# Tuning a minibinder against a cyclic nucleotide-binding domain protein

The target is a cyclic nucleotide-binding domain-containing protein from Candidatus Cloacimonadota.

Target sequence: MKKIPDNAEKIIEDKELLKFLLSIEIFNNLTKPERKNLRKYIYVRNFKKAEIVFKKGYPDVVFYVVKSGKLKVYLDKGEGDMEVNILQSKDFVGEMALFMNENRTASVTALEDSVLLAISKRDFTEFIAKFPRAGTKILYKLGAILCEHIMKLNNKISGE

Starting binder: QEYPAGQSPEVRFFSALHAFRRRLRRRVARGEITEEEAEELLREGAQSPAILAALIAEEEAAEQ

This is the structural model for those sequences.
């Protein structure tokens, strides 16, 4: 069992994490107090190589940001997986949990030892209710990213 | 090779983590631990299912 970090290690970990949040597009316009508040809703989750983060078809209840490592996003095709994307530091996955009551649409597995920041749908809902200015900033950024994804898909269809 | 509904490792882990959080909040309210101690235990337990299980077992033993 790991011991509780001493005070100096805790201060360094929090400072590093708050700085990391600033490097992520959906959080990068939050003030330092807003990032400190968000930190209280973030769980740091460790995944070993080959560990499944989540599977297609199960409840979509947690949003993840990759702090370190690499993740494979894939669809299970029976005899083998169809890779959809590779995620690494600063990428996120599972954002549909923040908007919809649907099951996971893809599976995610760690390709190497990885550290993820986890925010449950329940905790995010509480966060935006308590801190609506910060919540608006996050949701607007997510909306813009989703619009960019839609534009890319539309351009691929129309350019064929 | 699908998991039965409600039995995914993700769902089980966060259900256990939230139950652990509720237990720690009660201990804080009773003055048995500080908010800071509860927060540190939650941060440690959130790292993995094995760590969470060990912390839960430790807490249950202390309640005897």
């Amino acid at each position: 069992m790991k011991k509780i970090p001493d005070n100096a290690e805790k201060i360094i970990e929090d400072k590093e994490l708050l700085k990391f949040l600033l490097s992520i597009e959906i959080f990068n316009n939050l003030t330092k107090p807003e990032r400190k508040n968000l930190r209280k809703y973030i769980y740091v989750r460790n995944f070993k190589k080959a560990e499944i983060v989540f599977k297609k078809g199960y409840p979509d209840v947690v949003f993840y940001v990759v702090k370190s490592g690499k993740l494979k996003v894939y669809l299970d095709k029976g005899e083998g997986d169809m890779e959809v994307n590779i995620l690494q530091s600063k990428d996120f996955v599972g954002e549909m949990a923040l908007f919809m009551n649907e099951n996971r649409t893809a599976s995610v597995t760690a390709l190497e030892d990885s550290v993820l920041l986890a925010i449950s749908k329940r905790d995010f809902t509480e966060f935006i209710a308590k801190f609506p200015r910060a919540g608006t900033k996050i949701l607007y950024k997510l909306g813009a990213i989703l619009c960019e994804h839609i534009m890319k898909l539309n351009n691929k269809i129309s350019g064929e | 090779q699908e998991y039965p509904a409600g039995q995914s490792p993700e769902v089980r882990f966060f259900s256990a983590l939230h139950a652990f959080r509720r237990r720690l909040r009660r201990r804080v309210a009773r003055g048995e631990i500080t908010e800071e101690e509860a927060e540190e235990l939650l941060r440690e337990g959130a790292q993995s299912p094995a760590i969470l299980a060990a912390l839960i077992a430790e807490e249950e033993a202390a309640e005897q």

Every structure and verdict here comes from computational prediction, with nothing measured.

## Helix 2 and the N-terminal loop

The first candidate combines R43L and Q47P. Binder R43 forms a salt bridge with target D14 and lies against the like-charged R39, while binder Q47 hydrogen bonds to target N46, including backbone to backbone. Predicted binding is far worse than that of the starting design, and no reliable pose emerges. Proline lacks a backbone NH and could disrupt the pairing, though the two substitutions aren't separated here.

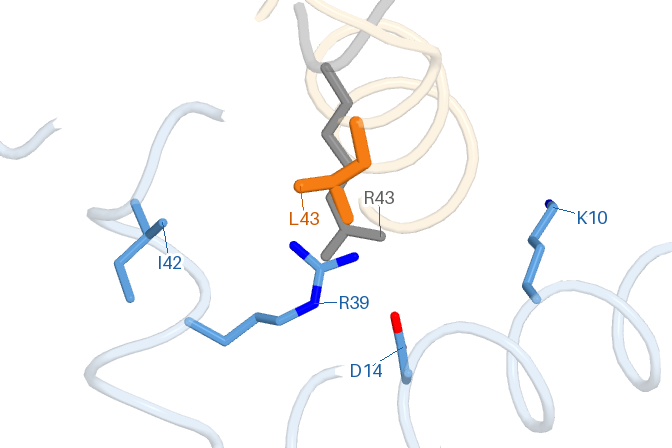
R43L near target D14 and R39, with the old side chain in gray, the new one in orange and target residues in blue. The close-ups each come from a single predicted structure, whose polar contacts are dashed; some don't hold up in repeat predictions, and the text doesn't count them.

R43V alone replaces the same arginine, the partner of target D14. Modelled engagement likely remains steady. Valine only grazes target R39, so losing the salt bridge may be offset by relief from charge repulsion. The starting sequence remains the working design.

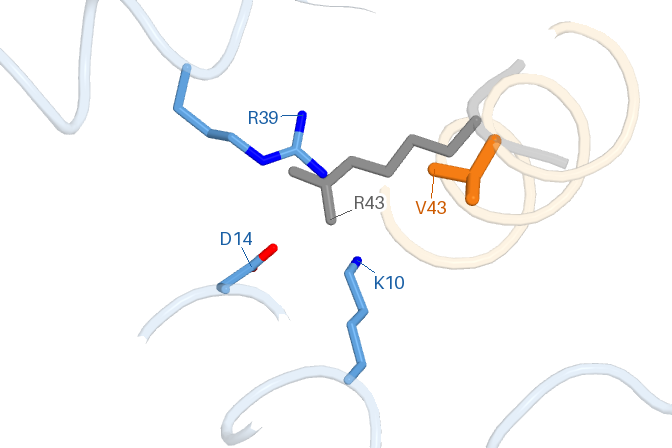
R43V beside target K10, D14 and R39.

A5M enlarges a loop residue that just brushes target Y58. Predicted binding stays put. Methionine finds no lasting contact, which probably explains why its bulk adds nothing, and it is not kept.

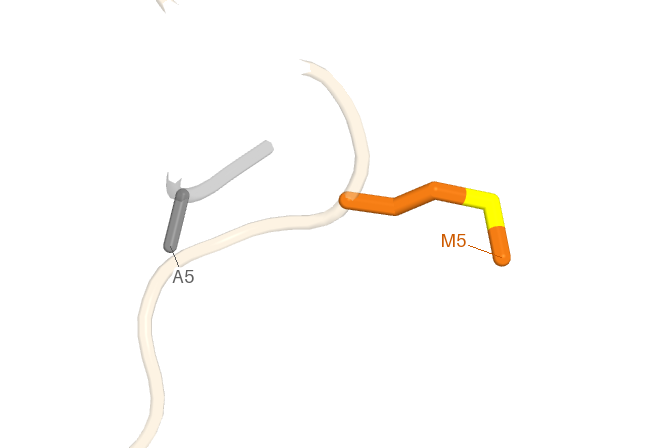
A5M, with the old binder overlaid on the new pose and no target residue close enough to draw.

E44F replaces a glutamate resting against target K2. This variant is predicted to bind more strongly and becomes the working design. The ring settles against target I4, P5, A8 and I11, a nonpolar patch that plausibly suits phenylalanine better than a carboxylate, which is costly to bury.

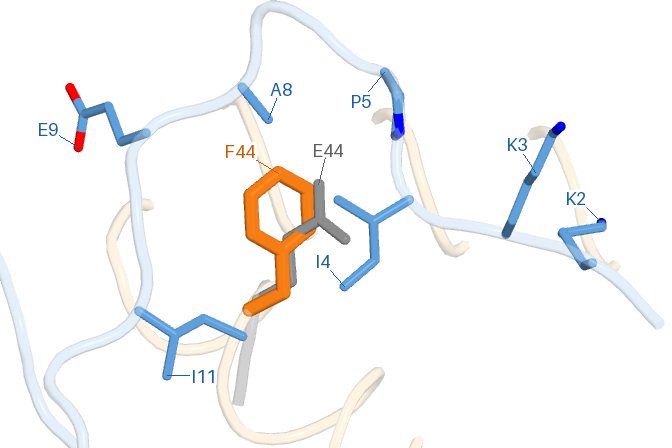
E44F among target K2, I4, P5, A8 and I11.

## Contacts along the three helices

Next come G6N and R21K. Binder G6 skims target P59, and binder R21 hydrogen bonds to target Y43 and pairs with D123, close to the positive R122. Computed affinity seems the same as the working design's, so neither is kept. Asparagine still skims P59, and lysine holds the salt bridge without the Y43 bond. New links elsewhere, such as binder H18 to target S120 and binder R25 to target E126, may balance losses that include the bonds to target N46.

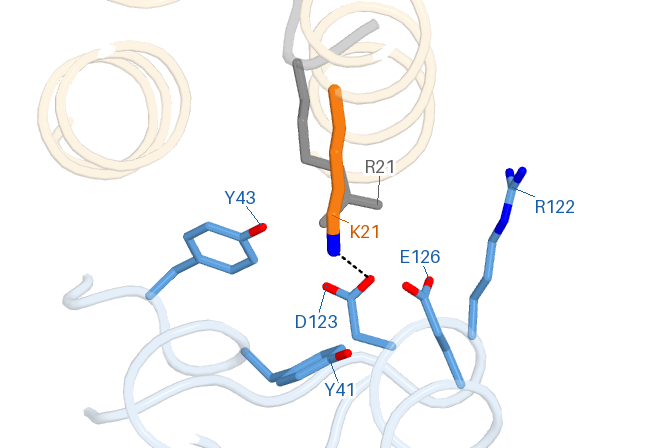
R21K near target Y43, R122, D123 and E126.

F44E with Q47E changes both the ring on the nonpolar patch and the glutamine bonded to target N46. The predicted change in binding is a decrease. The pose shifts, and binder E44 has no stable partner, while E47 makes backbone hydrogen bonds to target R45 and N46. Given the earlier gain from E44F, losing the ring probably contributes.

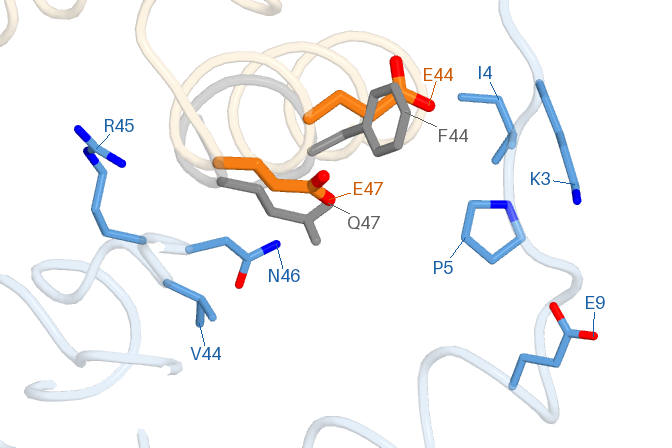
F44E and Q47E with target I4, P5, R45 and N46.

E58K reverses a charge in helix 3 that only just reaches target K2. Predicted binding is worse than the working design's. Lysine makes no persistent contact, and repulsion from the target's lysine-rich N-terminus is one possible cause.

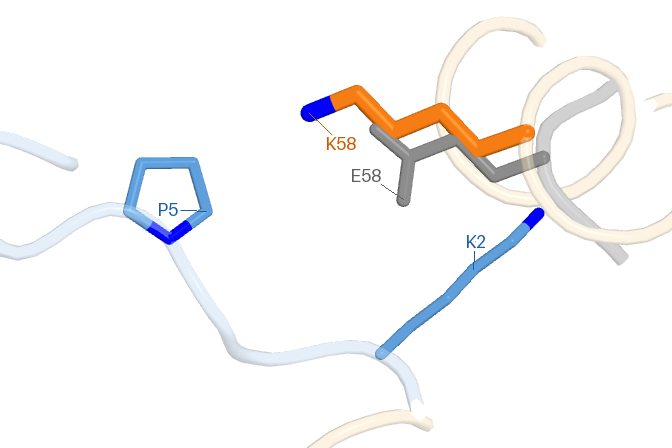
E58K near target K2 and P5.

F13I replaces a helix 1 ring lying against target R45. Modelled engagement likely fades sharply, and the binder has no dependable placement. A flat aromatic face can pack along arginine and attract its charge, which branched isoleucine probably cannot mimic.

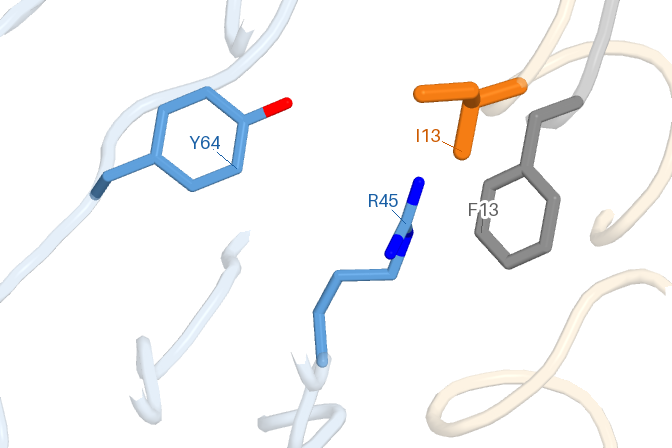
F13I overlaid on the earlier design's pose, beside target R45 and Y64.

Q47H alone alters the glutamine that hydrogen bonds to target N46. Predicted binding goes down. Histidine makes backbone bonds to target R45 and N46 but lacks glutamine's additional bond to N46. Its rigid ring may fit this site less well than a long, flexible amide.

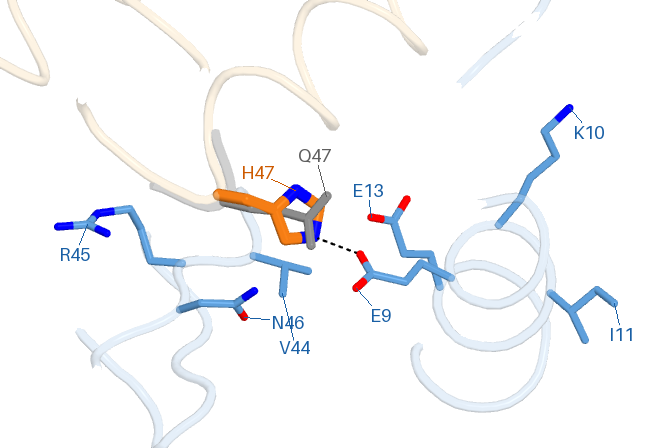
Q47H near target E9, R45 and N46.

Another candidate pairs A54E with E58K. Binder A54 has no regular target contact, and E58 sits at the fringe of target K2. The variant is expected to bind more strongly, and both substitutions join E44F in the working design.

Binder E54 now rests on target P5, binder K58 hydrogen bonds to the backbone of target K3, and binder R43 gains packing with target I11. Since E58K alone was unfavorable, A54E makes the difference in this pair. Sitting a helical turn away, the glutamate may steady the lysine and offset its charge, although A54E is never tested alone.

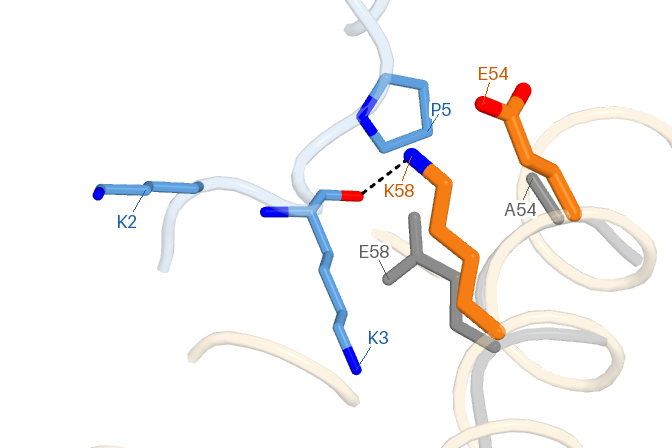
A54E and E58K beside target K2, K3 and P5.

R21N and L42F both involve target Y43: binder R21 hydrogen bonds to it while bridging to target D123, and binder L42 leans on it. Computed affinity appears lower than the working design's. Phenylalanine maintains the packing, but asparagine holds on to nothing. Lost reach and charge at position 21 are a plausible cause, though L42F may share the blame.

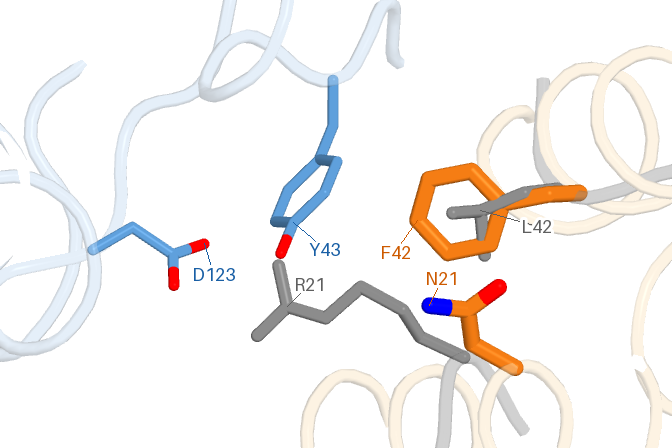
R21N and L42F with target Y43 and D123.

G45A and A50D change two small residues, neither in steady contact with the target. The predicted change in binding is an increase, and both enter the working design. Binder A45 still has no partner and D50 merely grazes target N7, so contacts don't explain the gain. Alanine may stabilize helix 2 better than glycine, but neither substitution is isolated.

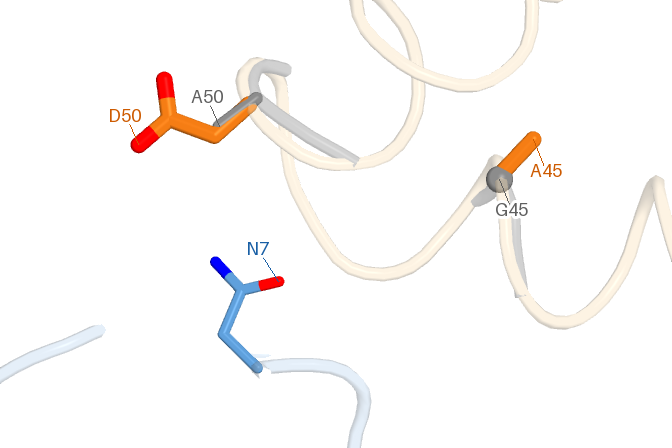
G45A and A50D with target N7.

## The pocket at target R104 and the target's N-terminal segment

P4W comes with E10L. Binder P4 has no consistent contact, whereas binder E10 nestles against target V62 and Y64, hydrogen bonds to Y64 and forms a salt bridge with R104. Predicted binding is far worse than the working design's, with no trustworthy pose. Leucine cannot supply those polar bonds, which is a likely cause, though the bulky tryptophan could also interfere.

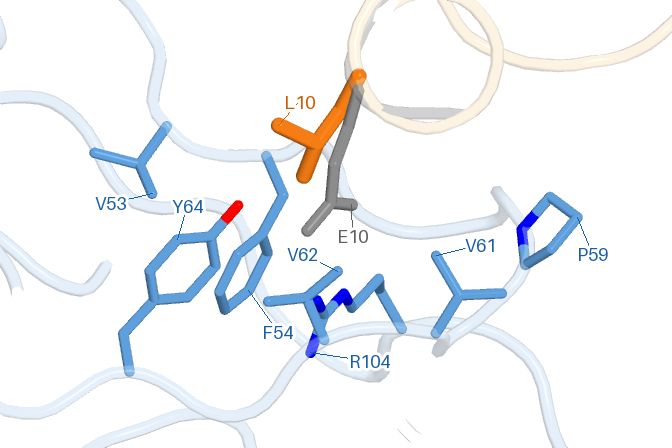
E10L overlaid on the earlier design's pose, among target V62, Y64 and R104.

E10M with E54I replaces that same partner of target R104, along with the glutamate on target P5. Modelled engagement likely falls steeply, and the complex has no well-defined arrangement. Methionine is flexible but uncharged, so it presumably leaves target Y64 and R104 unsatisfied. E54I may add its own cost.

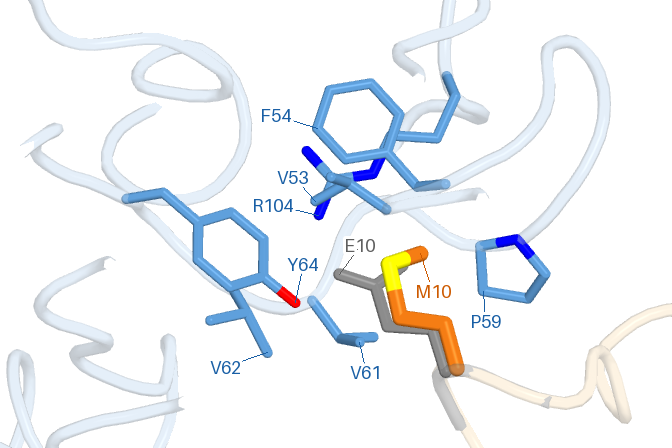
E10M overlaid on the earlier design's pose, near target V62, Y64 and R104.

Q47N shortens a glutamine that now packs against target E9 and N46 and hydrogen bonds to the backbones of both. Predicted binding drops a long way. Asparagine bonds to N46 but loses E9, and the binder also gives up contacts from R43, I51 and K58 to target I11, A8 and K3, respectively. Together with Q47H, this suggests that glutamine's reach and shape matter more than simply bonding to N46.

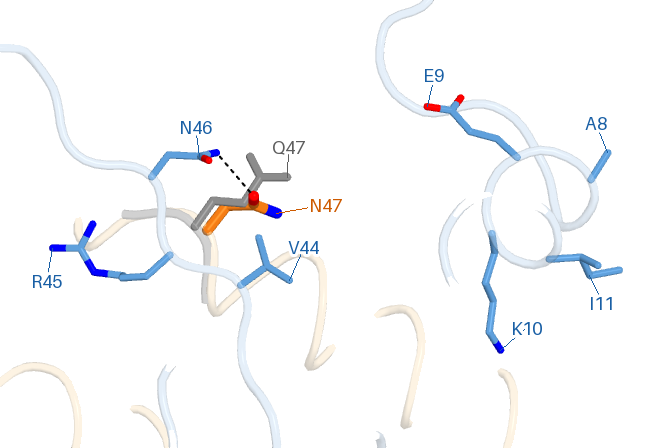
Q47N among target A8, E9, I11 and N46.

E40D and E54N shorten two glutamates. In the working design, E40 has no stable contact and E54 lies on target P5. The variant is predicted to bind much less strongly. Aspartate gains a salt bridge to target K10, but asparagine loses P5, the pose shifts, and binder F44 trades target A8 and I11 for K2 and K3. The new ion pair apparently cannot make up for the disturbed nonpolar packing, whichever substitution is responsible.

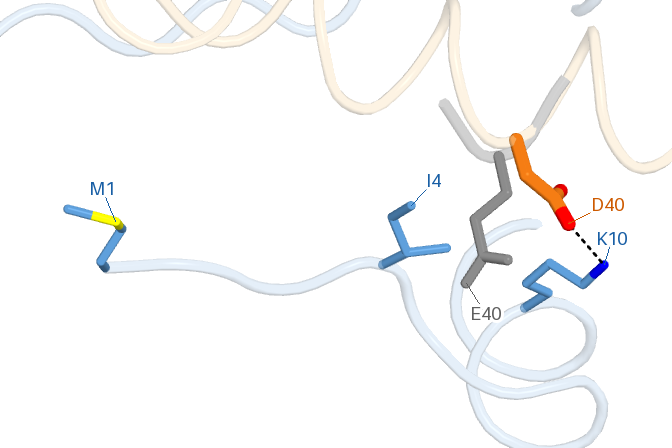
E40D beside target M1, I4 and K10.

## Around target Y58 and Y43

E2D trims a loop residue with no lasting target contact. Computed affinity seems unchanged, and the working design keeps E2. Aspartate only brushes target Y58, probably too lightly to matter.

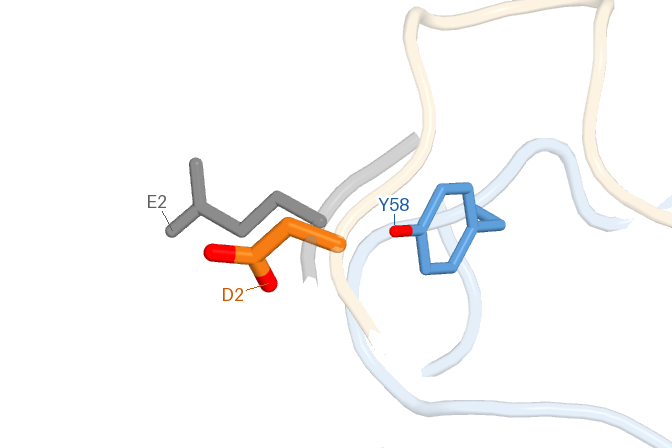
E2D near target Y58.

L17Q and Q47E replace the leucine on target Y43 and the glutamine spanning target E9 and N46. The predicted change in binding is a large decrease, and no convincing pose is found. A polar residue may pack poorly on Y43, and a new negative charge may be repelled by E9. Either or both could be responsible.

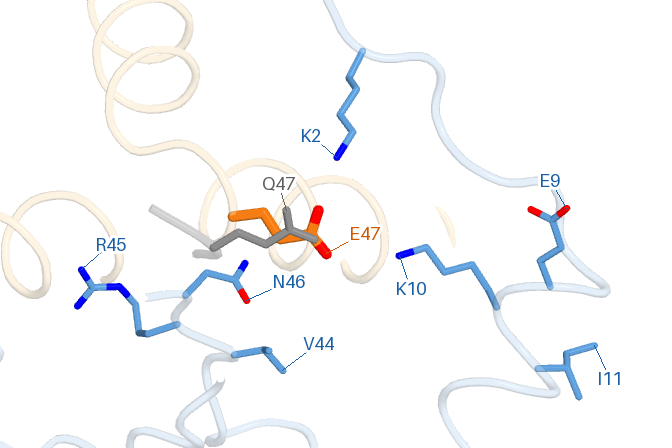
Q47E with target E9, R45 and N46.

Y3F with E10R removes the hydroxyl from a ring resting on target Y58 and reverses the charge facing target Y64 and R104. Predicted binding is far worse than the working design's, and the binder cannot be placed reliably. Arginine would probably repel R104. Every replacement of binder E10 fares badly, though each comes with a second substitution.

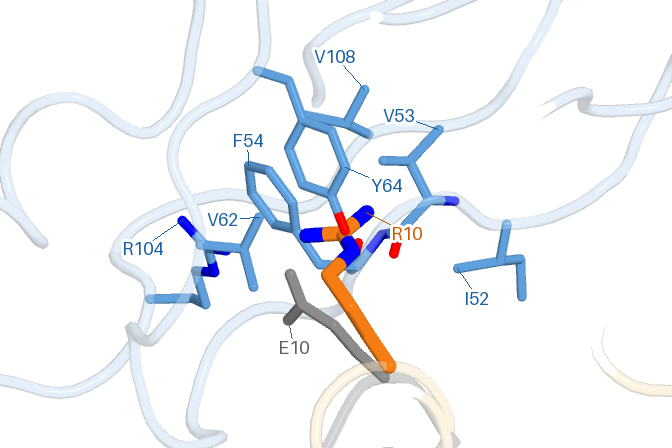
E10R overlaid on the earlier design's pose, beside target V62, Y64 and R104.

## The interface as a whole

The best design carries E44F, G45A, A50D, A54E and E58K. It has a confidently modelled interface and is predicted to bind far better than the start.

Final binder: QEYPAGQSPEVRFFSALHAFRRRLRRRVARGEITEEEAEELLRFAAQSPDILAELIAKEEAAEQ

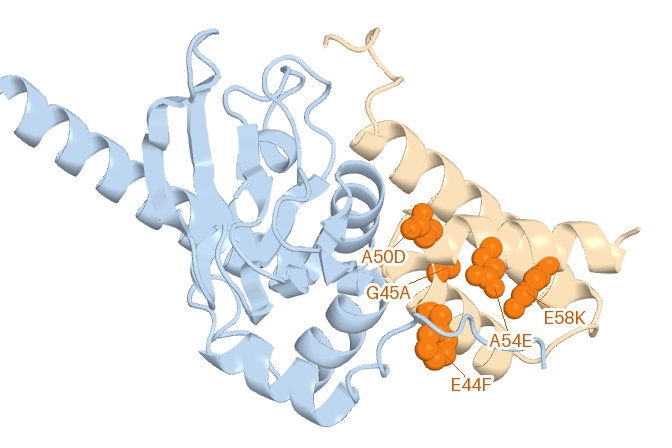
The final complex, with the target in pale blue, the binder in pale orange and side chains that differ from the start as orange spheres.

On binder helix 1, the predictions favor glutamate at 10 for target Y64 and R104, and an aromatic ring at 13 for target R45. More tentatively, they favor a nonpolar residue at 17 for target Y43 and a long positive side chain at 21 for target D123. Binder F14 packs against target V62 and A118 but is never varied.

On helix 2, they favor phenylalanine at 44 for the patch around target I4, A8 and I11, and glutamine at 47 to span target E9 and N46. Binder E54 and K58 are favored together against the target's N-terminus, and A45 and D50 are likewise supported only as a pair. Binder positions 2, 5 and 6 tolerate the changes tried, and 43 accepts valine.

The predictions argue against removing the acid at binder position 10, giving up the rings at 13 or 44, replacing Q47 even with asparagine, or introducing K58 without E54.